# Shaping a nanobody against an iron ABC transporter ATP-binding protein

The target is the ATP-binding protein of an iron ABC transporter from Actinomyces, or possibly one domain of it. Its site spans helices, loops and a short stretch of strand, mixing hydrophobic and charged side chains.

Target sequence: MTRVLLLDDVSLHRGSTQILDHLSWRVDEGQHWVVLGPNGAGKTTAARIAGARLFPSSGAVEVLGRRLGRVDISELHPRIGLSSSAMASTFQAGDRVLDIVLSASYGRIGVWREEYEDKDTERATALLTALGSGALIERPWASLSSGERKRVEIARALMPDPELLILDEPASGLDVAGREQLLGALSQIVATPSSPTMIMVTHHLEEIPVGFTHALALRDGRAVGAGALDEVLTSSTMSAAFGLPLEIARDRGRFTARGLSGPAVRSGDHQS

Starting nanobody: EVQLVESGGGLVQAGGSLRLSCVASGINIDENFMAWYRQPPGNERDWVATISEGGTKYADSVKGRFTVSRDNAKNTLYLQMNSLEPEDTATYYCWDYDNNIWGQGTLVTVSS

Structure prediction before any mutation:
Amino acid sequence: MTRVLLLDDVSLHRGSTQILDHLSWRVDEGQHWVVLGPNGAGKTTAARIAGARLFPSSGAVEVLGRRLGRVDISELHPRIGLSSSAMASTFQAGDRVLDIVLSASYGRIGVWREEYEDKDTERATALLTALGSGALIERPWASLSSGERKRVEIARALMPDPELLILDEPASGLDVAGREQLLGALSQIVATPSSPTMIMVTHHLEEIPVGFTHALALRDGRAVGAGALDEVLTSSTMSAAFGLPLEIARDRGRFTARGLSGPAVRSGDHQS
Amino acid sequence: EVQLVESGGGLVQAGGSLRLSCVASGINIDENFMAWYRQPPGNERDWVATISEGGTKYADSVKGRFTVSRDNAKNTLYLQMNSLEPEDTATYYCWDYDNNIWGQGTLVTVSS
């Protein structure tokens, strides 16, 4: 199986704070991973390393066959799709949605874009349409809701046709309708044979799209579980990762998590 | 307007030092993965140095002689170049990986 990502005994410190603690993680082509855990578990940091945006303090990282710290990272940039709030902060209020998506292919200053083709516009339009955003194509950035912006950001991240797509809390701040639209679109994308390998960070099990295959559960910068989705998303593993008794249910490929009614009850008194 | 502007290049004698600056406007670089590249006359662009929150990395050809740093209060990336050699002659570019934005470059010429 072709390896997309390898973290080998990776640690990371920010000042005196240890964020990752000897994390090992392997992602193969065609796997679609969710990264789960409480706030402060290291999820965003792991995603930034996977996106080649952050060097570890120790250990080794390989992204798309390239060892970080020993390669010209500009070779990786077009092969990795990134969606983050930092990137979105560069869009101006009057920018058209179509132009925002097209801009994913144009990042050089002092070097002309060598070729602009109708295929670029067709691709951008198709991506926006697939993400339920076809009506937004001509709209200015400032007019979009937060959910609409997240879908445009994902379309932009897919524009260079990456091999790896990284989504950091893509459903955050969405109401149930916006969330379910986004998750449905992501499920459709992962069902496509040419889809990139996907890594999605979330702390809500309800946000895992149908079609995701694997999970990494983190706590205090360490893996609590890693592997096939059904093997990791158990009540035992999720309770350990989040640090409280949780009941995990699956229905039609979707997951839910809830704490015990009266927290002490499940651990001591009942079977359901 | 988002841009990166390099400065501090010029003519220097072999063995000398220069400090290049890359001032960012329209973005905040304090968390960003930033890099310096150089393009020698008639040659391809080469990676020089990278800075991220996880640390710094250097090409073998400059290790021990060059130091990348940033000043978040000034939103500025620096490249301190010591013990310059004629082979260091190039146009030096600043790159913001997160936003895929390049500066226009500053020319460094090292005379023998």

All structures and binding outcomes here are computed, and none has been measured. Numbering is sequential along each chain rather than by an antibody scheme, and residues are the binder's unless marked as the target's. Each candidate is made from, and compared with, the parent: the best design so far.

## The aromatic residues of CDR1 and CDR3

What do Phe33Leu, Tyr97Leu and Asn100Val do together?

Prediction: The candidate comes out far behind. In the parent, Phe33 and Tyr97 both rest against target Ala52, Arg53 and Ile73, while Asn100 meets target His77. Removing both rings may underfill this patch, but the candidate has no reliable pose to show it.

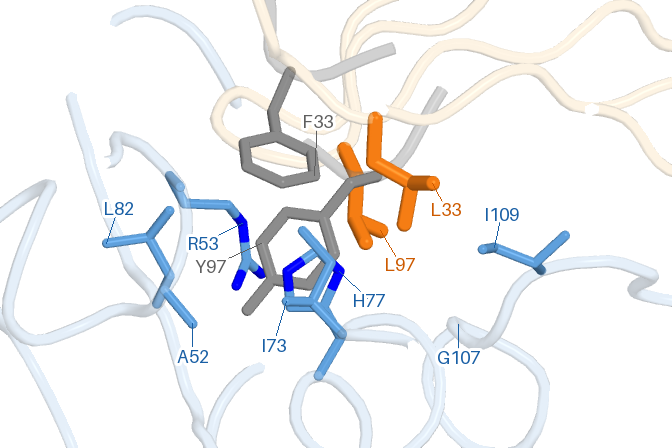
Tyr97Leu and Phe33Leu, with old side chains gray, new ones orange, and target residues, including Ala52, Arg53 and Ile73, blue. These views use one predicted model apiece and draw its polar contacts as dashes; the text goes by what most predictions agree on, which may be fewer bonds.

How about Phe33Tyr, Tyr97Ile and Asn100Ser?

Prediction: This set also lands far behind. Isoleucine cannot reproduce the hydrogen bond from Tyr97 to the backbone of target Gly51, and its branched shape may fit poorly against target His77. The new contacts are uncertain.

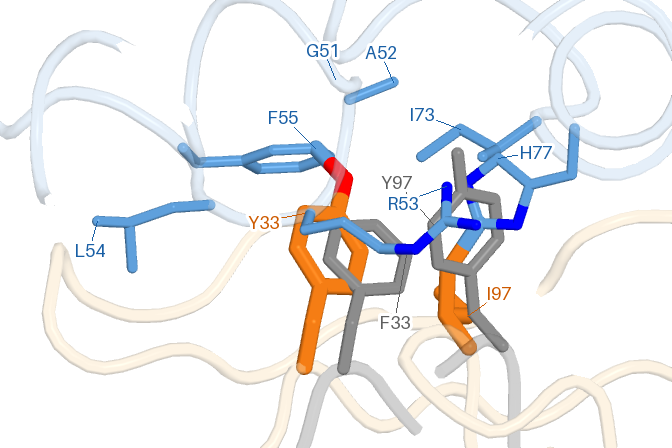
Tyr97Ile and Phe33Tyr near target Gly51, Phe55 and His77.

## CDR2 and the other loops

What follows from Ser52Gly, Gly54Arg and Gly55Thr?

Prediction: The design falls far behind. The parent's Ser52 touches target Leu54 and hydrogen-bonds to the backbone of target Phe55, while both glycines only graze the surface. Larger side chains might crowd this turn, though no dependable pose emerges.

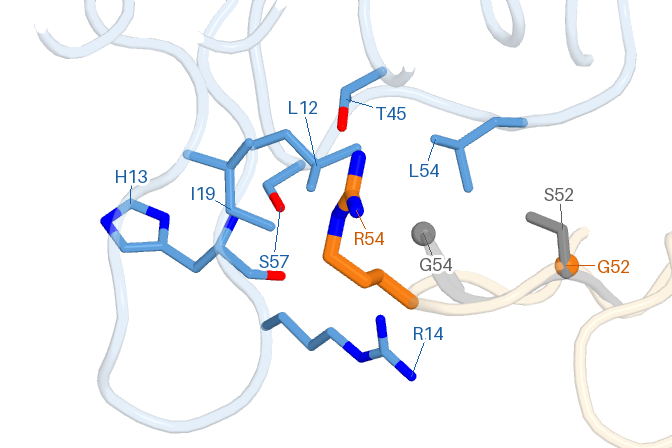
Gly54Arg and Ser52Gly, overlaid on the parent's pose, near target Arg14, Leu54 and Ser57.

How does Tyr97Phe fare with Asn100Arg?

Prediction: The pair comes out far behind. Position 97 keeps its ring but loses the hydroxyl that reaches target Gly51, and a long cation replaces the asparagine beside target His77. With the placement unresolved, neither change can take the blame.

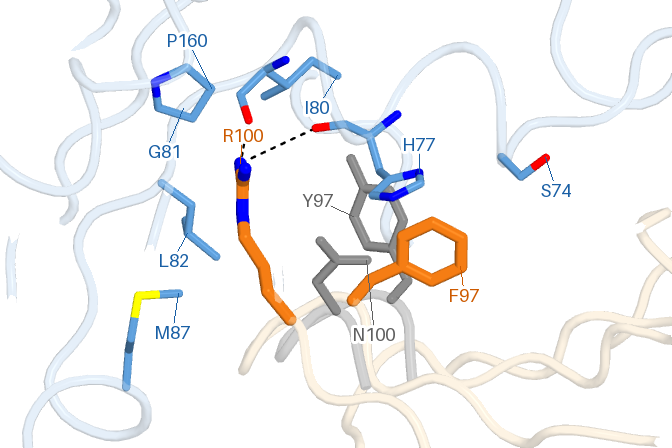
Tyr97Phe and Asn100Arg near target Ser74, His77 and Leu82.

What happens with Glu31Arg, Phe33Tyr and Gly54Lys?

Prediction: They put the candidate far behind. Glu31 lies at the edge of target Arg48, so added positive charge may be unwelcome, as may a hydroxyl where Phe33 packs. There is no trustworthy pose for checking either idea.

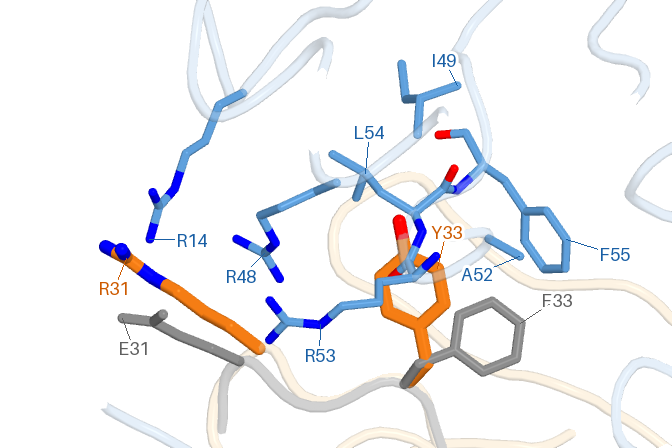
Phe33Tyr and Glu31Arg, overlaid on the parent's pose, near target Arg48, Arg53 and Phe55.

Where do Ser52Met and Tyr97Thr leave the design?

Prediction: It ends up far behind. Methionine lacks serine's hydroxyl for bonding to the backbone of target Phe55, and threonine is probably too short to span the surface Tyr97 covers. The candidate's own position is unclear.

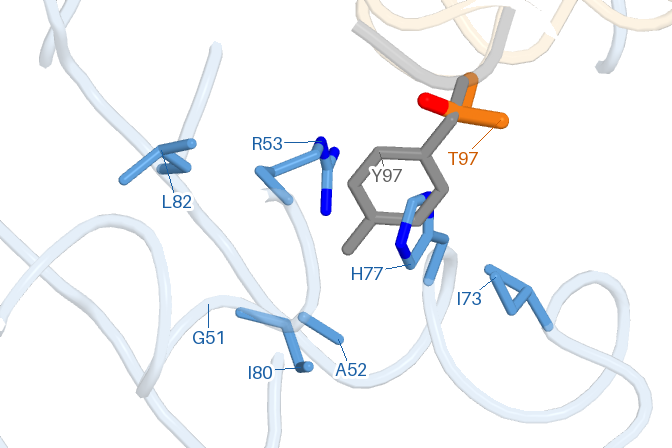
Tyr97Thr near target Ala52, Ile73, His77 and Leu82.

What is the effect of Phe33Tyr, Glu53Gln and Asn100Met?

Prediction: The parent stays far ahead. Its Glu53 forms salt bridges with target Arg14 and Arg48, which neutral glutamine cannot make. That is a plausible cost, but two packing residues change too, and the candidate cannot be placed reliably.

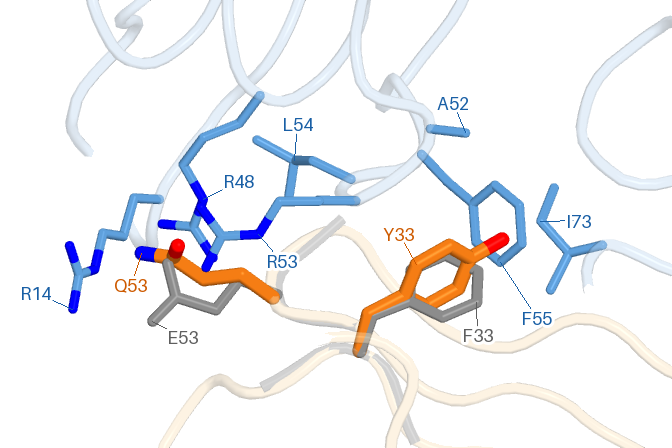
Phe33Tyr and Glu53Gln, overlaid on the parent's pose, near target Arg14, Arg48 and Phe55.

## Around target Phe55 and Ile73

How do Thr50Ser, Ser52Tyr and Lys57Arg fare?

Prediction: This candidate comes out behind. In the parent, Thr50 and Lys57 lie against target Phe55, and Ser52 bonds to its backbone. A bulky tyrosine could disturb that arrangement, although no firm pose supports the inference.

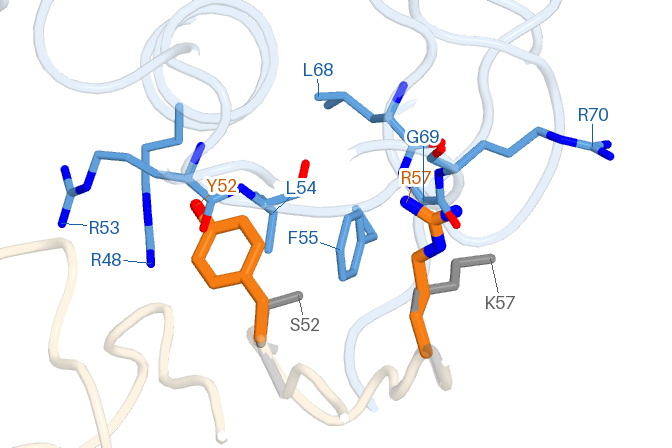
Ser52Tyr and Lys57Arg, overlaid on the parent's pose, near target Leu54, Phe55 and Gly69.

What about Phe33Leu, Lys57Gly and Tyr97Phe?

Prediction: The candidate comes out far ahead and becomes the parent. Leu33 still meets target Arg53, Phe55 and Ile73. Phe97 keeps tyrosine's packing and its backbone hydrogen bond to target His77, giving up the bond to target Gly51.

Gly57 largely releases target Phe55 and Gly69, while framework Trp47 gains contact with target Arg70 and Val71. Removing the lysine may let that loop settle closer, but no replacement is tested alone. Leu33 and Phe97 each appear in earlier losing sets, so their context matters.

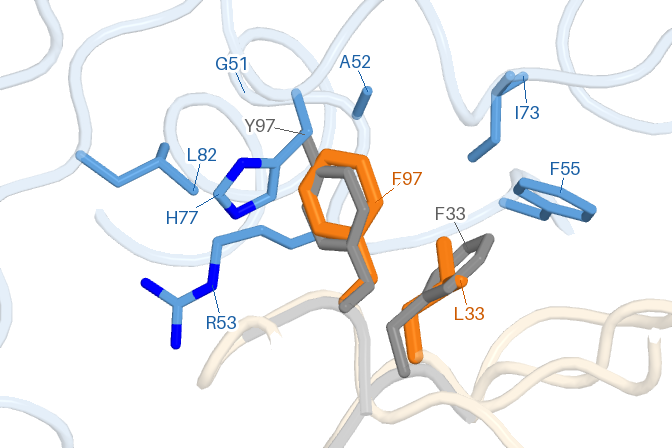
Tyr97Phe and Phe33Leu near target Arg53, Phe55, Ile73 and His77.

What do Ser52Leu, Phe97Thr and Asn100Ser bring?

Prediction: They leave the design far behind. Thr97 retains only target His77 from the ring's broad footprint, and Ser100 leaves that histidine. Leu52 adds packing against target Arg53 but loses serine's hydrogen bond. The extra hydrophobic contact apparently cannot offset these losses.

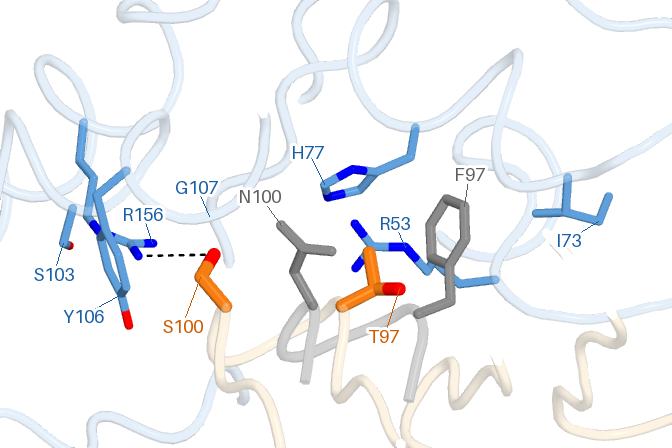
Phe97Thr and Asn100Ser near target Ile73, His77 and Arg156.

## CDR3 beside target Met87 and Thr90

How does Asn32Ile fare with Asn99Phe?

Prediction: The pair comes out ahead, and both are carried forward. Asn99 touches target Met87, whereas Phe99 covers target Thr90 as well, plausibly because a ring suits their nonpolar parts. Position 32 has no consistent target contact before or after, though an indirect contribution remains possible.

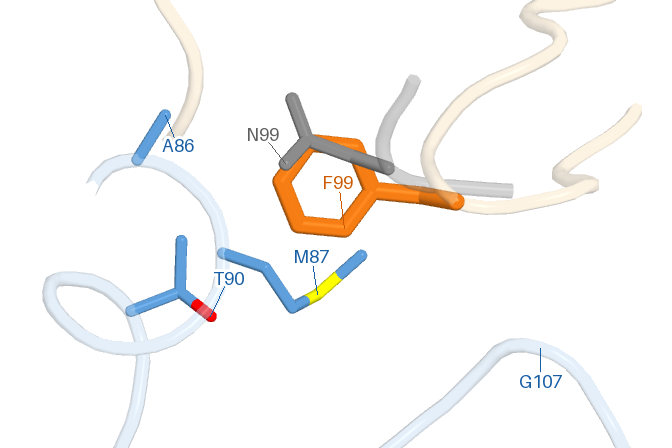
Asn99Phe near target Ala86, Met87 and Thr90.

What happens with Glu31Trp, Phe99Trp and Ile101Gln?

Prediction: This set falls behind. Trp31 preserves a backbone hydrogen bond to target Arg48, and Trp99 meets the same residues as Phe99, so the added bulk finds no new partners. Gln101 loses isoleucine's packing against target Arg108, which may contribute.

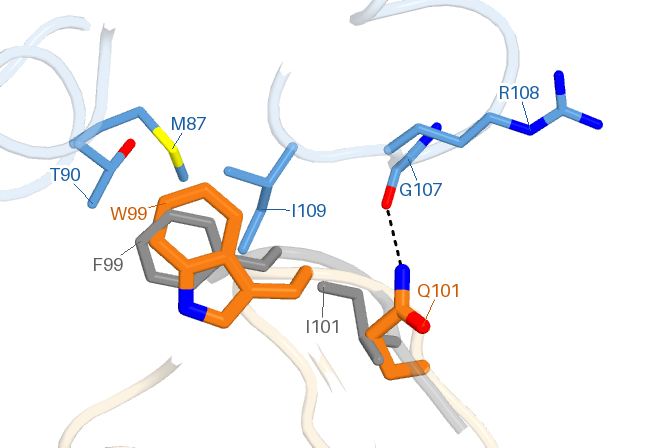
Phe99Trp and Ile101Gln near target Met87, Thr90 and Arg108.

And Leu33Gly with Phe99Leu?

Prediction: The candidate finishes far behind. Gly33 abandons target Phe55 and Ile73 and only brushes target Arg53, probably leaving a gap. Leu99 trades target Thr90 for target Ala86, and the salt bridge from Glu53 to target Arg48 disappears, although Asp98 gains one there.

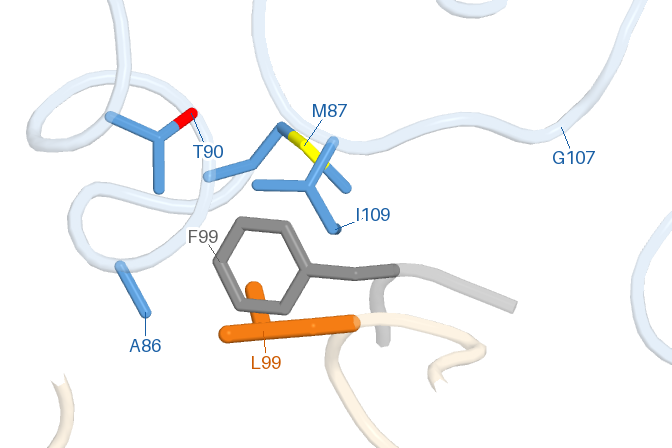
Phe99Leu near target Ala86, Met87 and Thr90.

## Between target His77 and Gly107

What follows from Asn28Asp, Ile29Phe and Asn100Arg?

Prediction: This candidate comes out ahead and is the next parent. Positions 28 and 29 make no lasting target contact in either design, and Arg100 leaves target His77 to skim target Tyr106 and Gly107. These contacts do not explain the gain.

The pose shifts, however, and Gly55 and Tyr58 form backbone-to-backbone hydrogen bonds with target Phe55 and Gly69, respectively. The benefit may therefore be indirect.

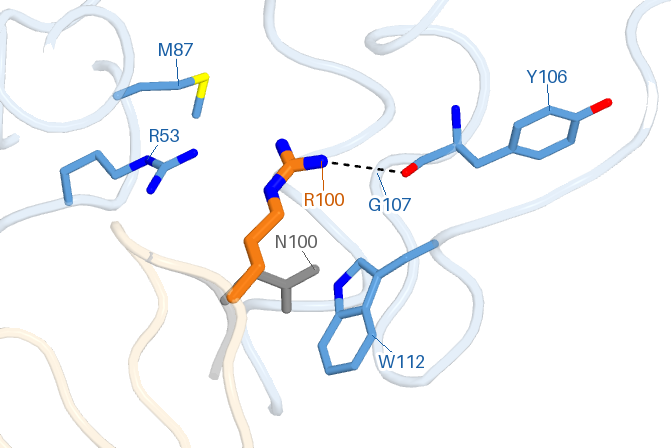
Asn100Arg, with the earlier binder overlaid on the candidate's pose, near target Tyr106 and Gly107.

Where do Gly57Tyr, Phe97Tyr and Arg100Asp leave the design?

Prediction: It drops far behind. Tyr57 lies against target Phe55 and Gly69, Tyr97 regains the bond to target Gly51, and Asp100 meets target His77. As the pose shifts, Leu33 loses target Ile73, and Trp47 loses target Arg70 and Val71. This fits the idea that a large residue at 57 holds the framework away from that loop, without proving it.

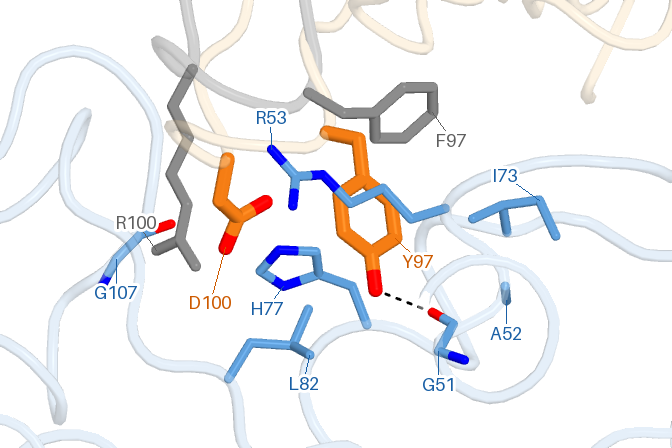
Phe97Tyr and Arg100Asp near target Gly51, Ile73 and His77.

## The whole interface

The best design carries Asn28Asp, Ile29Phe, Asn32Ile, Phe33Leu, Lys57Gly, Tyr97Phe, Asn99Phe and Asn100Arg. It comes out far ahead of the start in the prediction, with a confidently modelled interface.

Final nanobody: EVQLVESGGGLVQAGGSLRLSCVASGIDFDEILMAWYRQPPGNERDWVATISEGGTGYADSVKGRFTVSRDNAKNTLYLQMNSLEPEDTATYYCWDFDFRIWGQGTLVTVSS

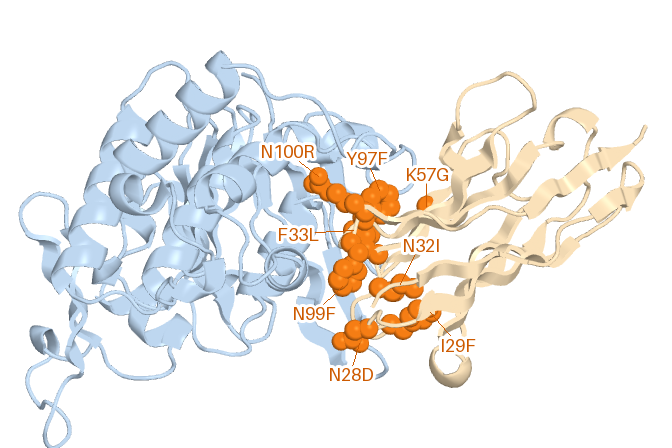
The whole final complex, with the target pale blue, the binder pale orange and side chains that differ from the start as orange spheres.

The predictions favor a hydrophobic centre: leucine at 33 against target Arg53 and Ile73, phenylalanine at 97 against target Ile73, Ser74 and His77, and phenylalanine at 99 beside target Thr90. Around it, they favor acids facing arginines, with Glu53 pairing with target Arg14 and Arg48, and Asp98 with target Arg53.

In CDR2 they favor small residues, with Ser52, Gly54 and Gly55 hydrogen-bonding to the target and glycine at 57. Framework aromatics complete the modelled surface: Trp47 lies along target Arg70 to Asp72, Tyr37 bonds to target Asp72, and Trp102 meets target Ile109.

The warnings all come from combined replacements, so each is tentative. The predictions favor avoiding a nonaromatic residue at 97, glycine or tyrosine at 33, bulk at 54 or 57, and the loss of Ser52 or the charge on Glu53.